User: The target is a DUF3990 domain-containing protein from a Poribacteria bacterium.

Target sequence: MYLYHGSKQSFPTLKKRQAHAPPGRPPEEALDAIYLTPDFLFAFACAARPPGTSDMDLIKRLISFDNPDQFDPDETVYIYFVDLTKISDDKKIYIDPWQVAVTENEIIPDKVETYKAGDLWKYYRLVDNWD

Starting minibinder: SKEEQLWIAEVKAAMTLAAYEQGEISEEEYERLLREVEEEFRRKTGEDVDLSEILEQRRRPRIRLTPFGYYAYN

Co-folded model of the target and the binder:
């Protein structure tokens, strides 16, 4: 089973970073960690989204942006692949079906794939309102 | 571990629901695939899980991403 990390930046390795979360969120969302997801399309949206706030439905594959004019379909996005079994059990915190916090200092990805941010529209539908 | 196996079962269930909601599989295939995940969990852990009940609580995972991270809300 692969876990994924999406970014607009090219890295030779994934390094832990101090995360921050709004008050009232689980403390596991605000660790000094590497955050990974088993959902490739979630990782893709995290990489491709414009600056600001994005809202998603990960079952229906719906997405909205507060800054839709800043979406750049020609931007390169990187999807890092990490084999779940290569991460020691004591270094993984399972938060929910979309989030694993990895407390290793550094992970060498098994592979990296590159895409254009505009490929987002192969999988997600843009919405203006959440009804 | 049992925690990891439960998490894997929940991931597979969520992806199966997404495939069903997008029309990629039939309702009959959806139900069959969920039973297969439940059977695999039982084989690996010796325990039962009700994935339909778990998915009812998680079936609308609306997620907000900010510059600092993300969080789910119902």
């Amino acid at each position: 089973m692969y876990l994924y990390h999406g970014s607009k930046q090219s890295f030779p390795t994934l390094k832990k970073r101090q995360a921050h979360a709004p008050p009232g969120r689980p403390p596991e969302e605000a660790l000094d960690a590497i955050y990974l997801t088993p959902d490739f399309l979630f990782a893709f949206a995290c990489a491709a989204r414009p600056p600001g706030t994005s809202d998603m439905d990960l079952i229906k594959r719906l997405i909205s942006f507060d800054n839709p004019d800043q979406f750049d379909p020609d931007e390169t996005v990187y999807i890092y692949f990490v084999d779940l079994t290569k991460i020691s059990d004591d270094k993984k915190i399972y938060i929910d079906p979309w989030q694993v916090a990895v407390t290793e200092n550094e992970i060498i990805p098994d592979k990296v794939e590159t895409y254009k941010a505009g490929d987002l529209w192969k999988y997600y539908r843009l919405v203006d309102n959440w009804d | 571990s049992k925690e990891e196996q439960l998490w894997i079962a929940e991931v597979k269930a969520a992806m199966t629901l997404a495939a069903y909601e997008q029309g990629e599989i039939s309702e009959e295939e959806y139900e069959r695939l969920l039973r297969e995940v439940e059977e695999e969990f039982r084989r690996k852990t010796g325990e039962d899980v009700d994935l339909s009940e778990i998915l009812e609580q998680r079936r609308r995972p609306r997620i907000r991403l900010t510059p600092f991270g993300y969080y789910a809300y119902n």

Reply: All structures and effects on binding discussed here are computed predictions, not measurements.

User: With the start as the reference, what about tyrosine in place of the binder's Ala18, valine in place of Ile63 and glutamine in place of Tyr71? On the target, Ala18 touches Ile59, Ile63 touches Phe42 and Leu58, and Tyr71 touches Pro22 and Arg25.

Reply: This variant underperforms in silico. Tyr18 meets target Arg61 instead, Val63 loses Phe42, and Gln71 finds no lasting partner. Reduced packing is a likely cause, though no single replacement can be blamed.

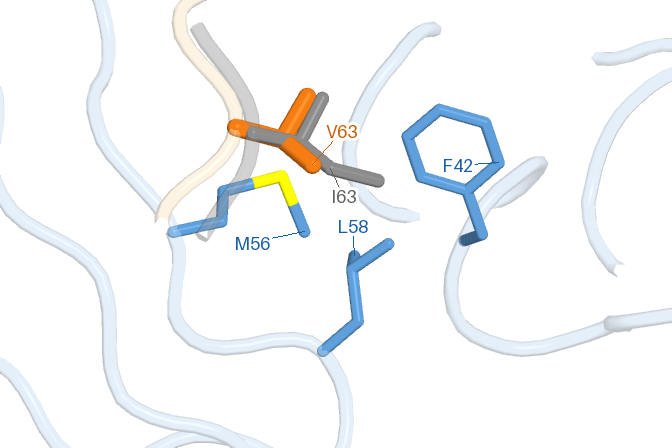
Valine (orange) in place of Ile63 (gray), with target Phe42, Met56 and Leu58 (blue). Here and below, any dashes link polar atoms that lie close in one sampled model; only those that persist from model to model count as bonds in the text.

User: And serine alone in place of Ala18, beside target Ile59?

Reply: It is predicted to be helpful, and this variant becomes the reference. Serine still rests against Ile59 and adds a hydrogen bond to its backbone, probably the source of the gain.

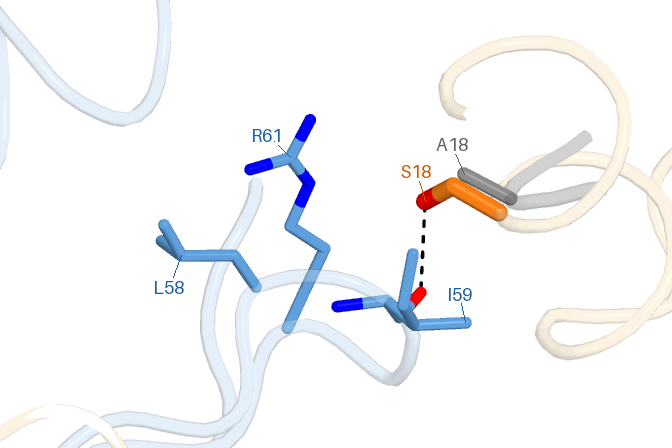
Serine in place of Ala18, with target Leu58, Ile59 and Arg61.

User: Binder Glu21 also touches Ile59. What does valine do in its place?

Reply: It is predicted to be harmless, and the reference stays. Valine touches both Ile59 and target Lys60, without evident benefit.

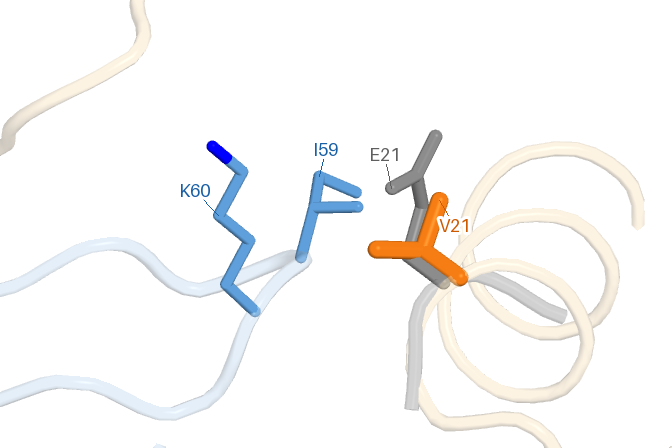
Valine in place of Glu21, with target Ile59 and Lys60.

User: How about arginine in place of Tyr70, which in this reference only grazes target Ala19, His20 and Tyr35?

Reply: Predicted binding is about the same, so it is not kept. Arginine lies against Tyr35 and hydrogen-bonds to target Gln99, but these contacts bring no net gain here.

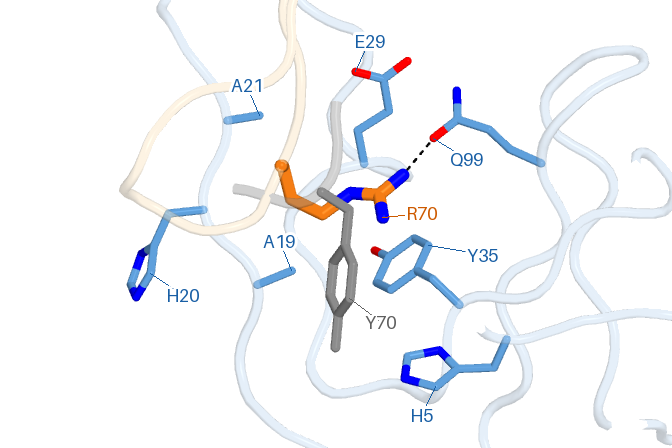
Arginine in place of Tyr70, with target His20, Tyr35 and Gln99.

User: What about valine in place of Leu65, which sits among target Phe42, Cys46, Arg49 and Met56?

Reply: It is neutral in silico, leaving the reference unchanged. Valine loses Cys46 but keeps the rest, along with the backbone hydrogen bond to target Ser54. Its preference for strands may offset its shorter reach.

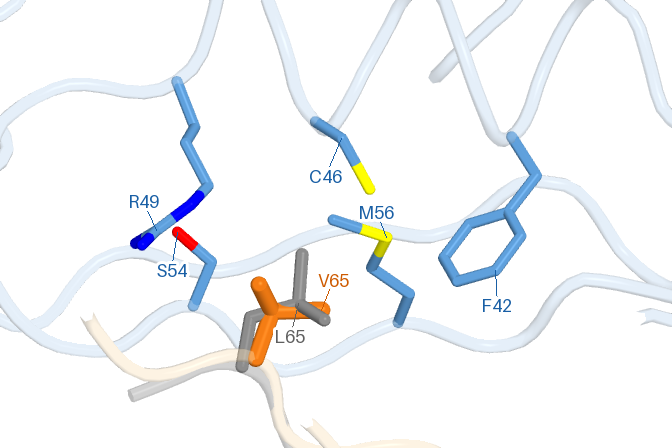
Valine in place of Leu65, with target Phe42, Cys46 and Met56.

User: Consider threonine in place of Ser18, glycine in place of Arg60 and methionine in place of Ile63. Ser18 bonds to target Ile59, Arg60 has no regular partner, and Ile63 touches target Leu58.

Reply: This variant is predicted to bind far worse and is dropped. It cannot be placed reliably on the target, so contacts offer no explanation. Glycine might loosen the binder's third helix, but its effect is not isolated.

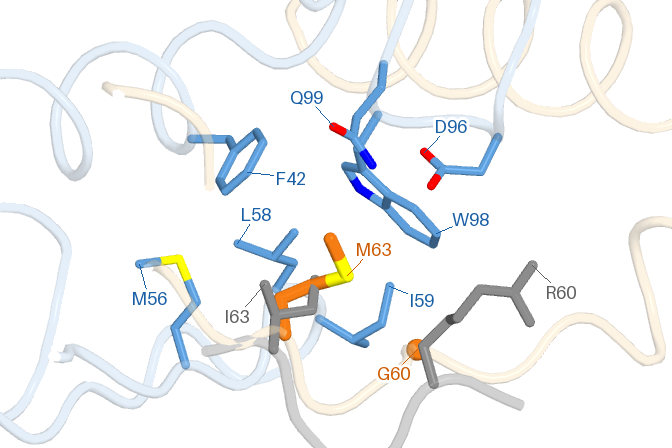
Methionine in place of Ile63 and glycine in place of Arg60, with target Phe42, Leu58 and Trp98.

User: What about methionine in place of Ile63, valine in place of Leu65 and arginine in place of Tyr70? The old residues touch target Leu58, the Phe42 patch and, faintly, Tyr35, respectively.

Reply: The combination outperforms the reference in silico and takes over from it. All three new side chains reach Phe42, and Met63 and Arg70 also meet target Gln99. Since the other two replacements are neutral separately, flexible methionine may supply the gain, or the three may fit best together.

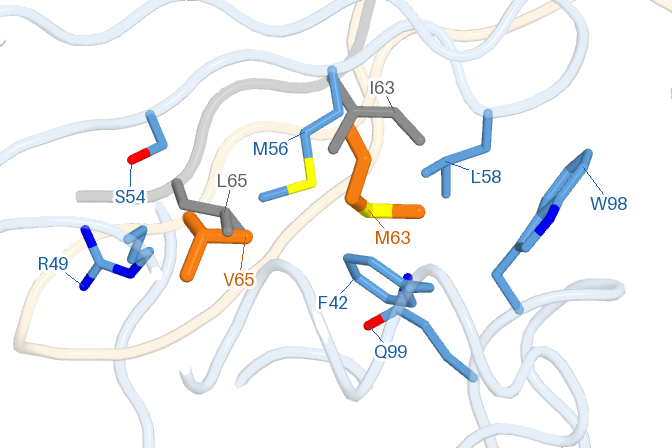
Valine in place of Leu65 and methionine in place of Ile63, with target Phe42, Met56 and Gln99.

User: Binder Arg64 touches target Thr53 and forms a salt bridge with Asp55. What if asparagine takes its place?

Reply: That is predicted to be harmful, so arginine stays. Asparagine hydrogen-bonds to Asp55, which probably cannot make up for the lost charge pairing and Thr53 contact.

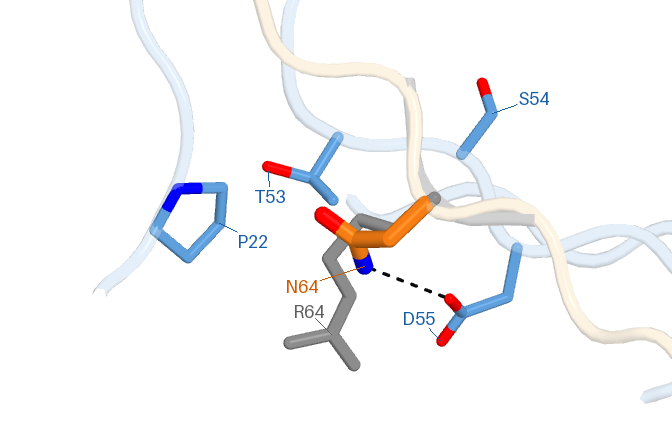
Asparagine in place of Arg64, with target Thr53 and Asp55.

User: And serine in place of Ala72, whose backbone bonds to target Arg25 and Glu29?

Reply: It is predicted to be harmless but is not adopted. Both bonds persist, and serine adds another to Arg25, perhaps worth little more than bonding to water.

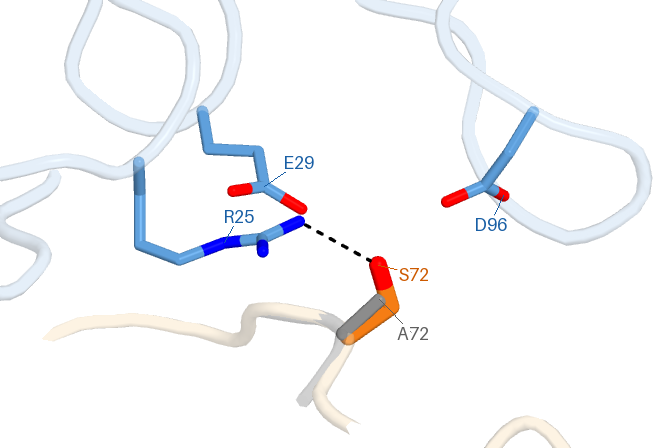
Serine in place of Ala72, with target Arg25 and Glu29.

User: Take lysine in place of Arg62, tyrosine in place of Arg70 and glutamine in place of Tyr71. On the target, Arg62 touches Trp130; Arg70 touches Tyr35, Phe42 and Gln99; and Tyr71 touches Ala21, Pro22 and Arg25.

Reply: The variant underperforms by a wide margin in silico, and the reference holds. Lys62 keeps Trp130, Tyr70 trades Tyr35 for target Cys46, and Gln71 retains only Arg25. Binder Met63 also loses Gln99. Removing the ring beside Pro22 plausibly contributes, though the effects cannot be separated.

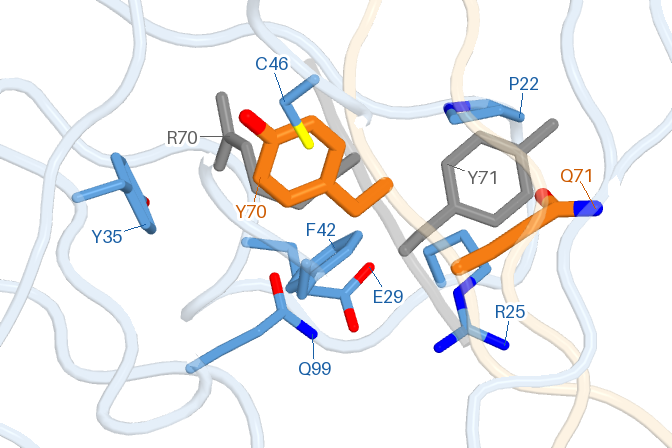
Tyrosine in place of Arg70 and glutamine in place of Tyr71, with target Pro22, Arg25 and Tyr35.

User: What about isoleucine in place of Val65, tyrosine in place of Arg70 and serine in place of Ala72? Val65 and Arg70 share target Phe42, while Ala72 bonds to Arg25 and Glu29.

Reply: It is predicted to bind worse and is set aside. Ile65 loses Phe42, Tyr70 makes no persistent contact, and Ser72 only brushes Arg25. Binder Phe68 also leaves target His20, suggesting that the binder's hairpin sits less snugly.

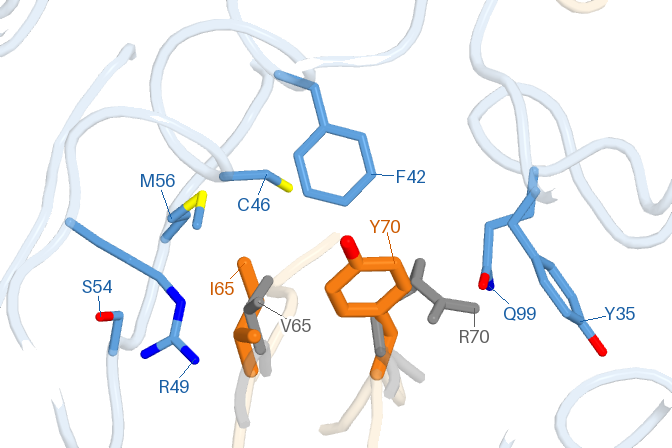
Isoleucine in place of Val65 and tyrosine in place of Arg70, with target Tyr35, Phe42 and Met56.

User: And tryptophan in place of Arg62, tyrosine in place of Arg64 and arginine in place of Gly69? The originals meet target Trp130, Asp55 and, marginally, His20, respectively.

Reply: Together they are predicted to be harmful, and none is kept. The binder shifts: Trp62 has no stable partner, Tyr64 moves to target Trp98, and Arg69 skims Ser54 and Asp55. Losing the Asp55 salt bridge and binder Met63's packing may explain the decline.

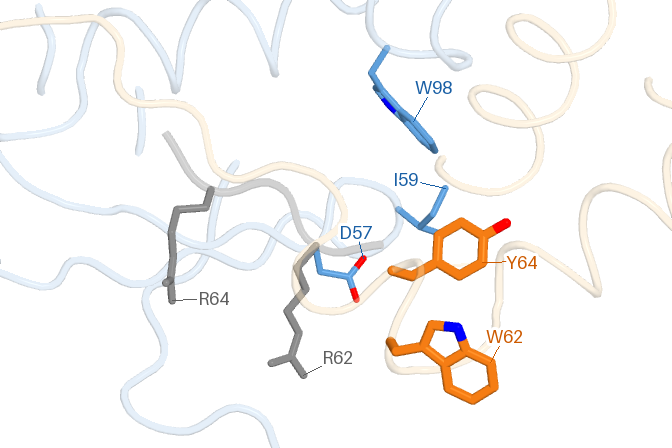
Tyrosine in place of Arg64 and tryptophan in place of Arg62, with target Asp57, Ile59 and Trp98 and the old binder overlaid on the new pose.

User: What does methionine do in place of Pro61, a loop residue against target Trp98?

Reply: This variant is predicted to bind better and becomes the reference. Met61 itself has no consistent target contact, while binder Arg58 now reaches Trp98. Removing proline's rigidity may let its neighbors settle, but the contacts do not establish that.

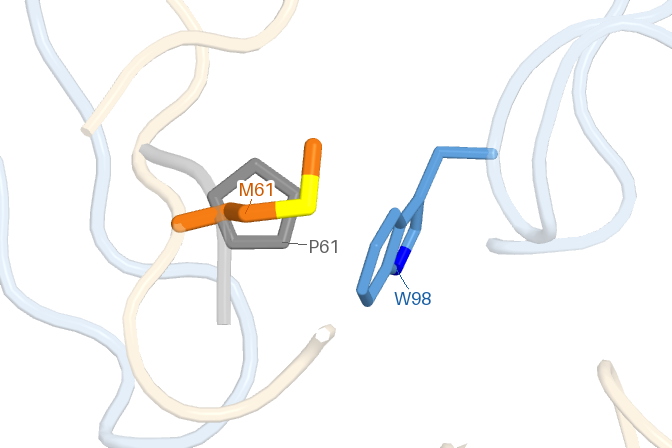
Methionine in place of Pro61, with target Trp98.

User: How about asparagine in place of Thr66, whose backbone bonds to target Arg49?

Reply: It is predicted to be very harmful, so threonine stays. Asparagine keeps that bond and touches target Pro22, but the binder shifts, its Tyr71 losing Pro22 and its Phe68 losing a backbone bond to target His20. Threonine's branched side chain may help shape the hairpin.

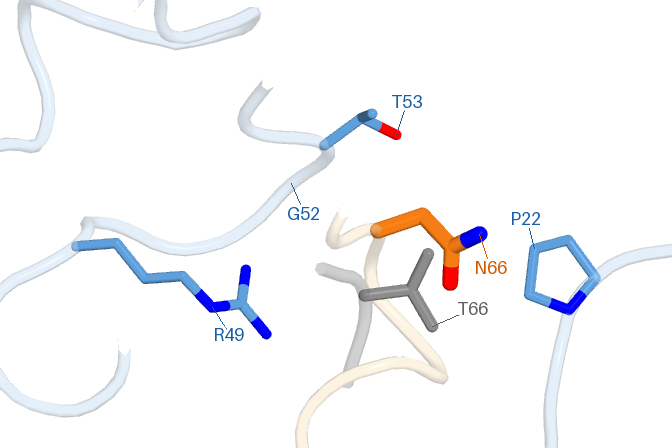
Asparagine in place of Thr66, with target Pro22 and Arg49.

User: And tyrosine alone in place of Arg70, which lies against target Tyr35, Phe42 and Gln99, near the like-charged Arg17?

Reply: It underperforms in silico, and arginine remains. Tyrosine keeps all three packing partners and removes the like-charge pairing, so the contacts do not explain the loss. The two residues were interchangeable earlier, suggesting that the preference depends on their neighbors.

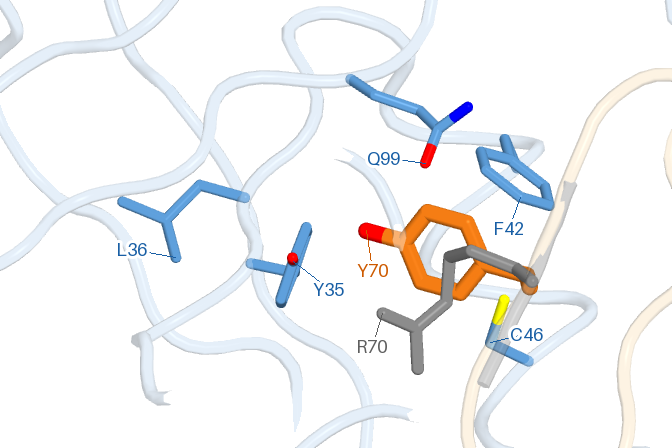
Tyrosine in place of Arg70, with target Tyr35, Phe42 and Gln99.

User: What about leucine in place of Arg58, glutamate in place of Met63 and serine in place of Val65? Arg58 touches target Pro97 and Trp98, and the other two cover Phe42.

Reply: The variant is predicted to bind worse and is discarded. The binder moves, with Leu58 keeping only Trp98, Glu63 disengaging and Ser65 scarcely reaching target Met56. Polar side chains probably suit this hydrophobic patch poorly.

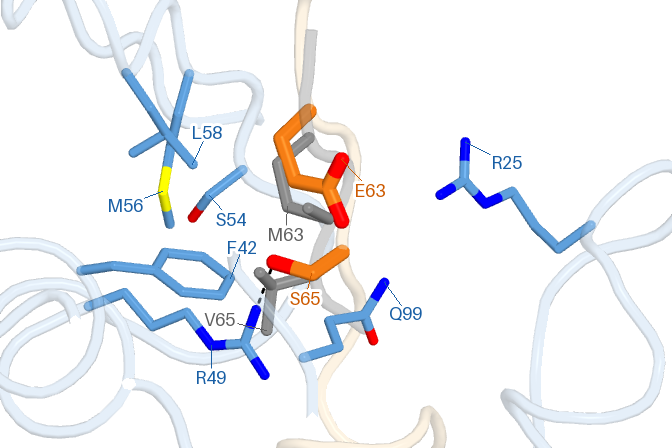
Glutamate in place of Met63 and serine in place of Val65, with target Phe42, Met56 and Leu58.

User: Which design ranks highest, and what does this target want?

Reply: The current reference, carrying Ser18, Met61, Met63, Val65 and Arg70, is predicted to bind far better than the start, with a confidently modelled interface.

Final sequence: SKEEQLWIAEVKAAMTLSAYEQGEISEEEYERLLREVEEEFRRKTGEDVDLSEILEQRRRMRMRVTPFGRYAYN

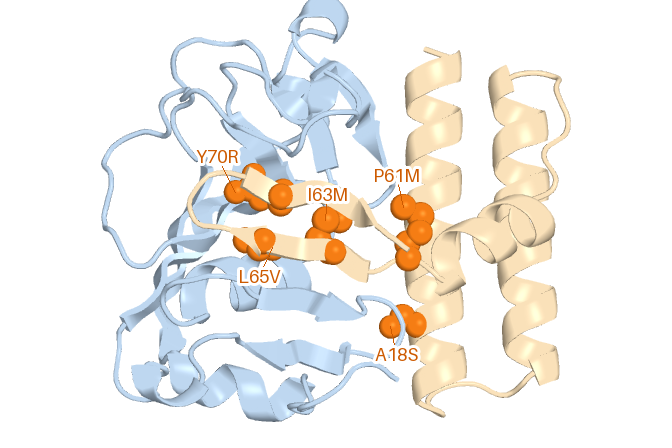
The final complex, with the target pale blue, the binder pale orange and side chains that differ from the start as orange spheres.

The predictions favor a binder strand that pairs with the backbone of target Ser54 and Met56. It needs hydrophobic side chains over Phe42, with methionine at 63 and valine or leucine at 65, and arginine at 64 for target Asp55. In that setting they prefer Thr66 before the turn, Arg70 against target Tyr35 and Gln99, and methionine over proline at 61. Tyr71 against target Pro22 also looks useful, though it changes only alongside other residues.

On the binder's first helix, a small hydrogen-bonding serine at 18 suits target Ile59. Binder Glu4, Trp7 and Val11 also make modelled contacts, but no variant tests them.

The predictions disfavor asparagine at 64 and especially at 66. On the weaker evidence of combined replacements, they also argue against polar residues at 63 and 65, glutamine at 71 and glycine at 60.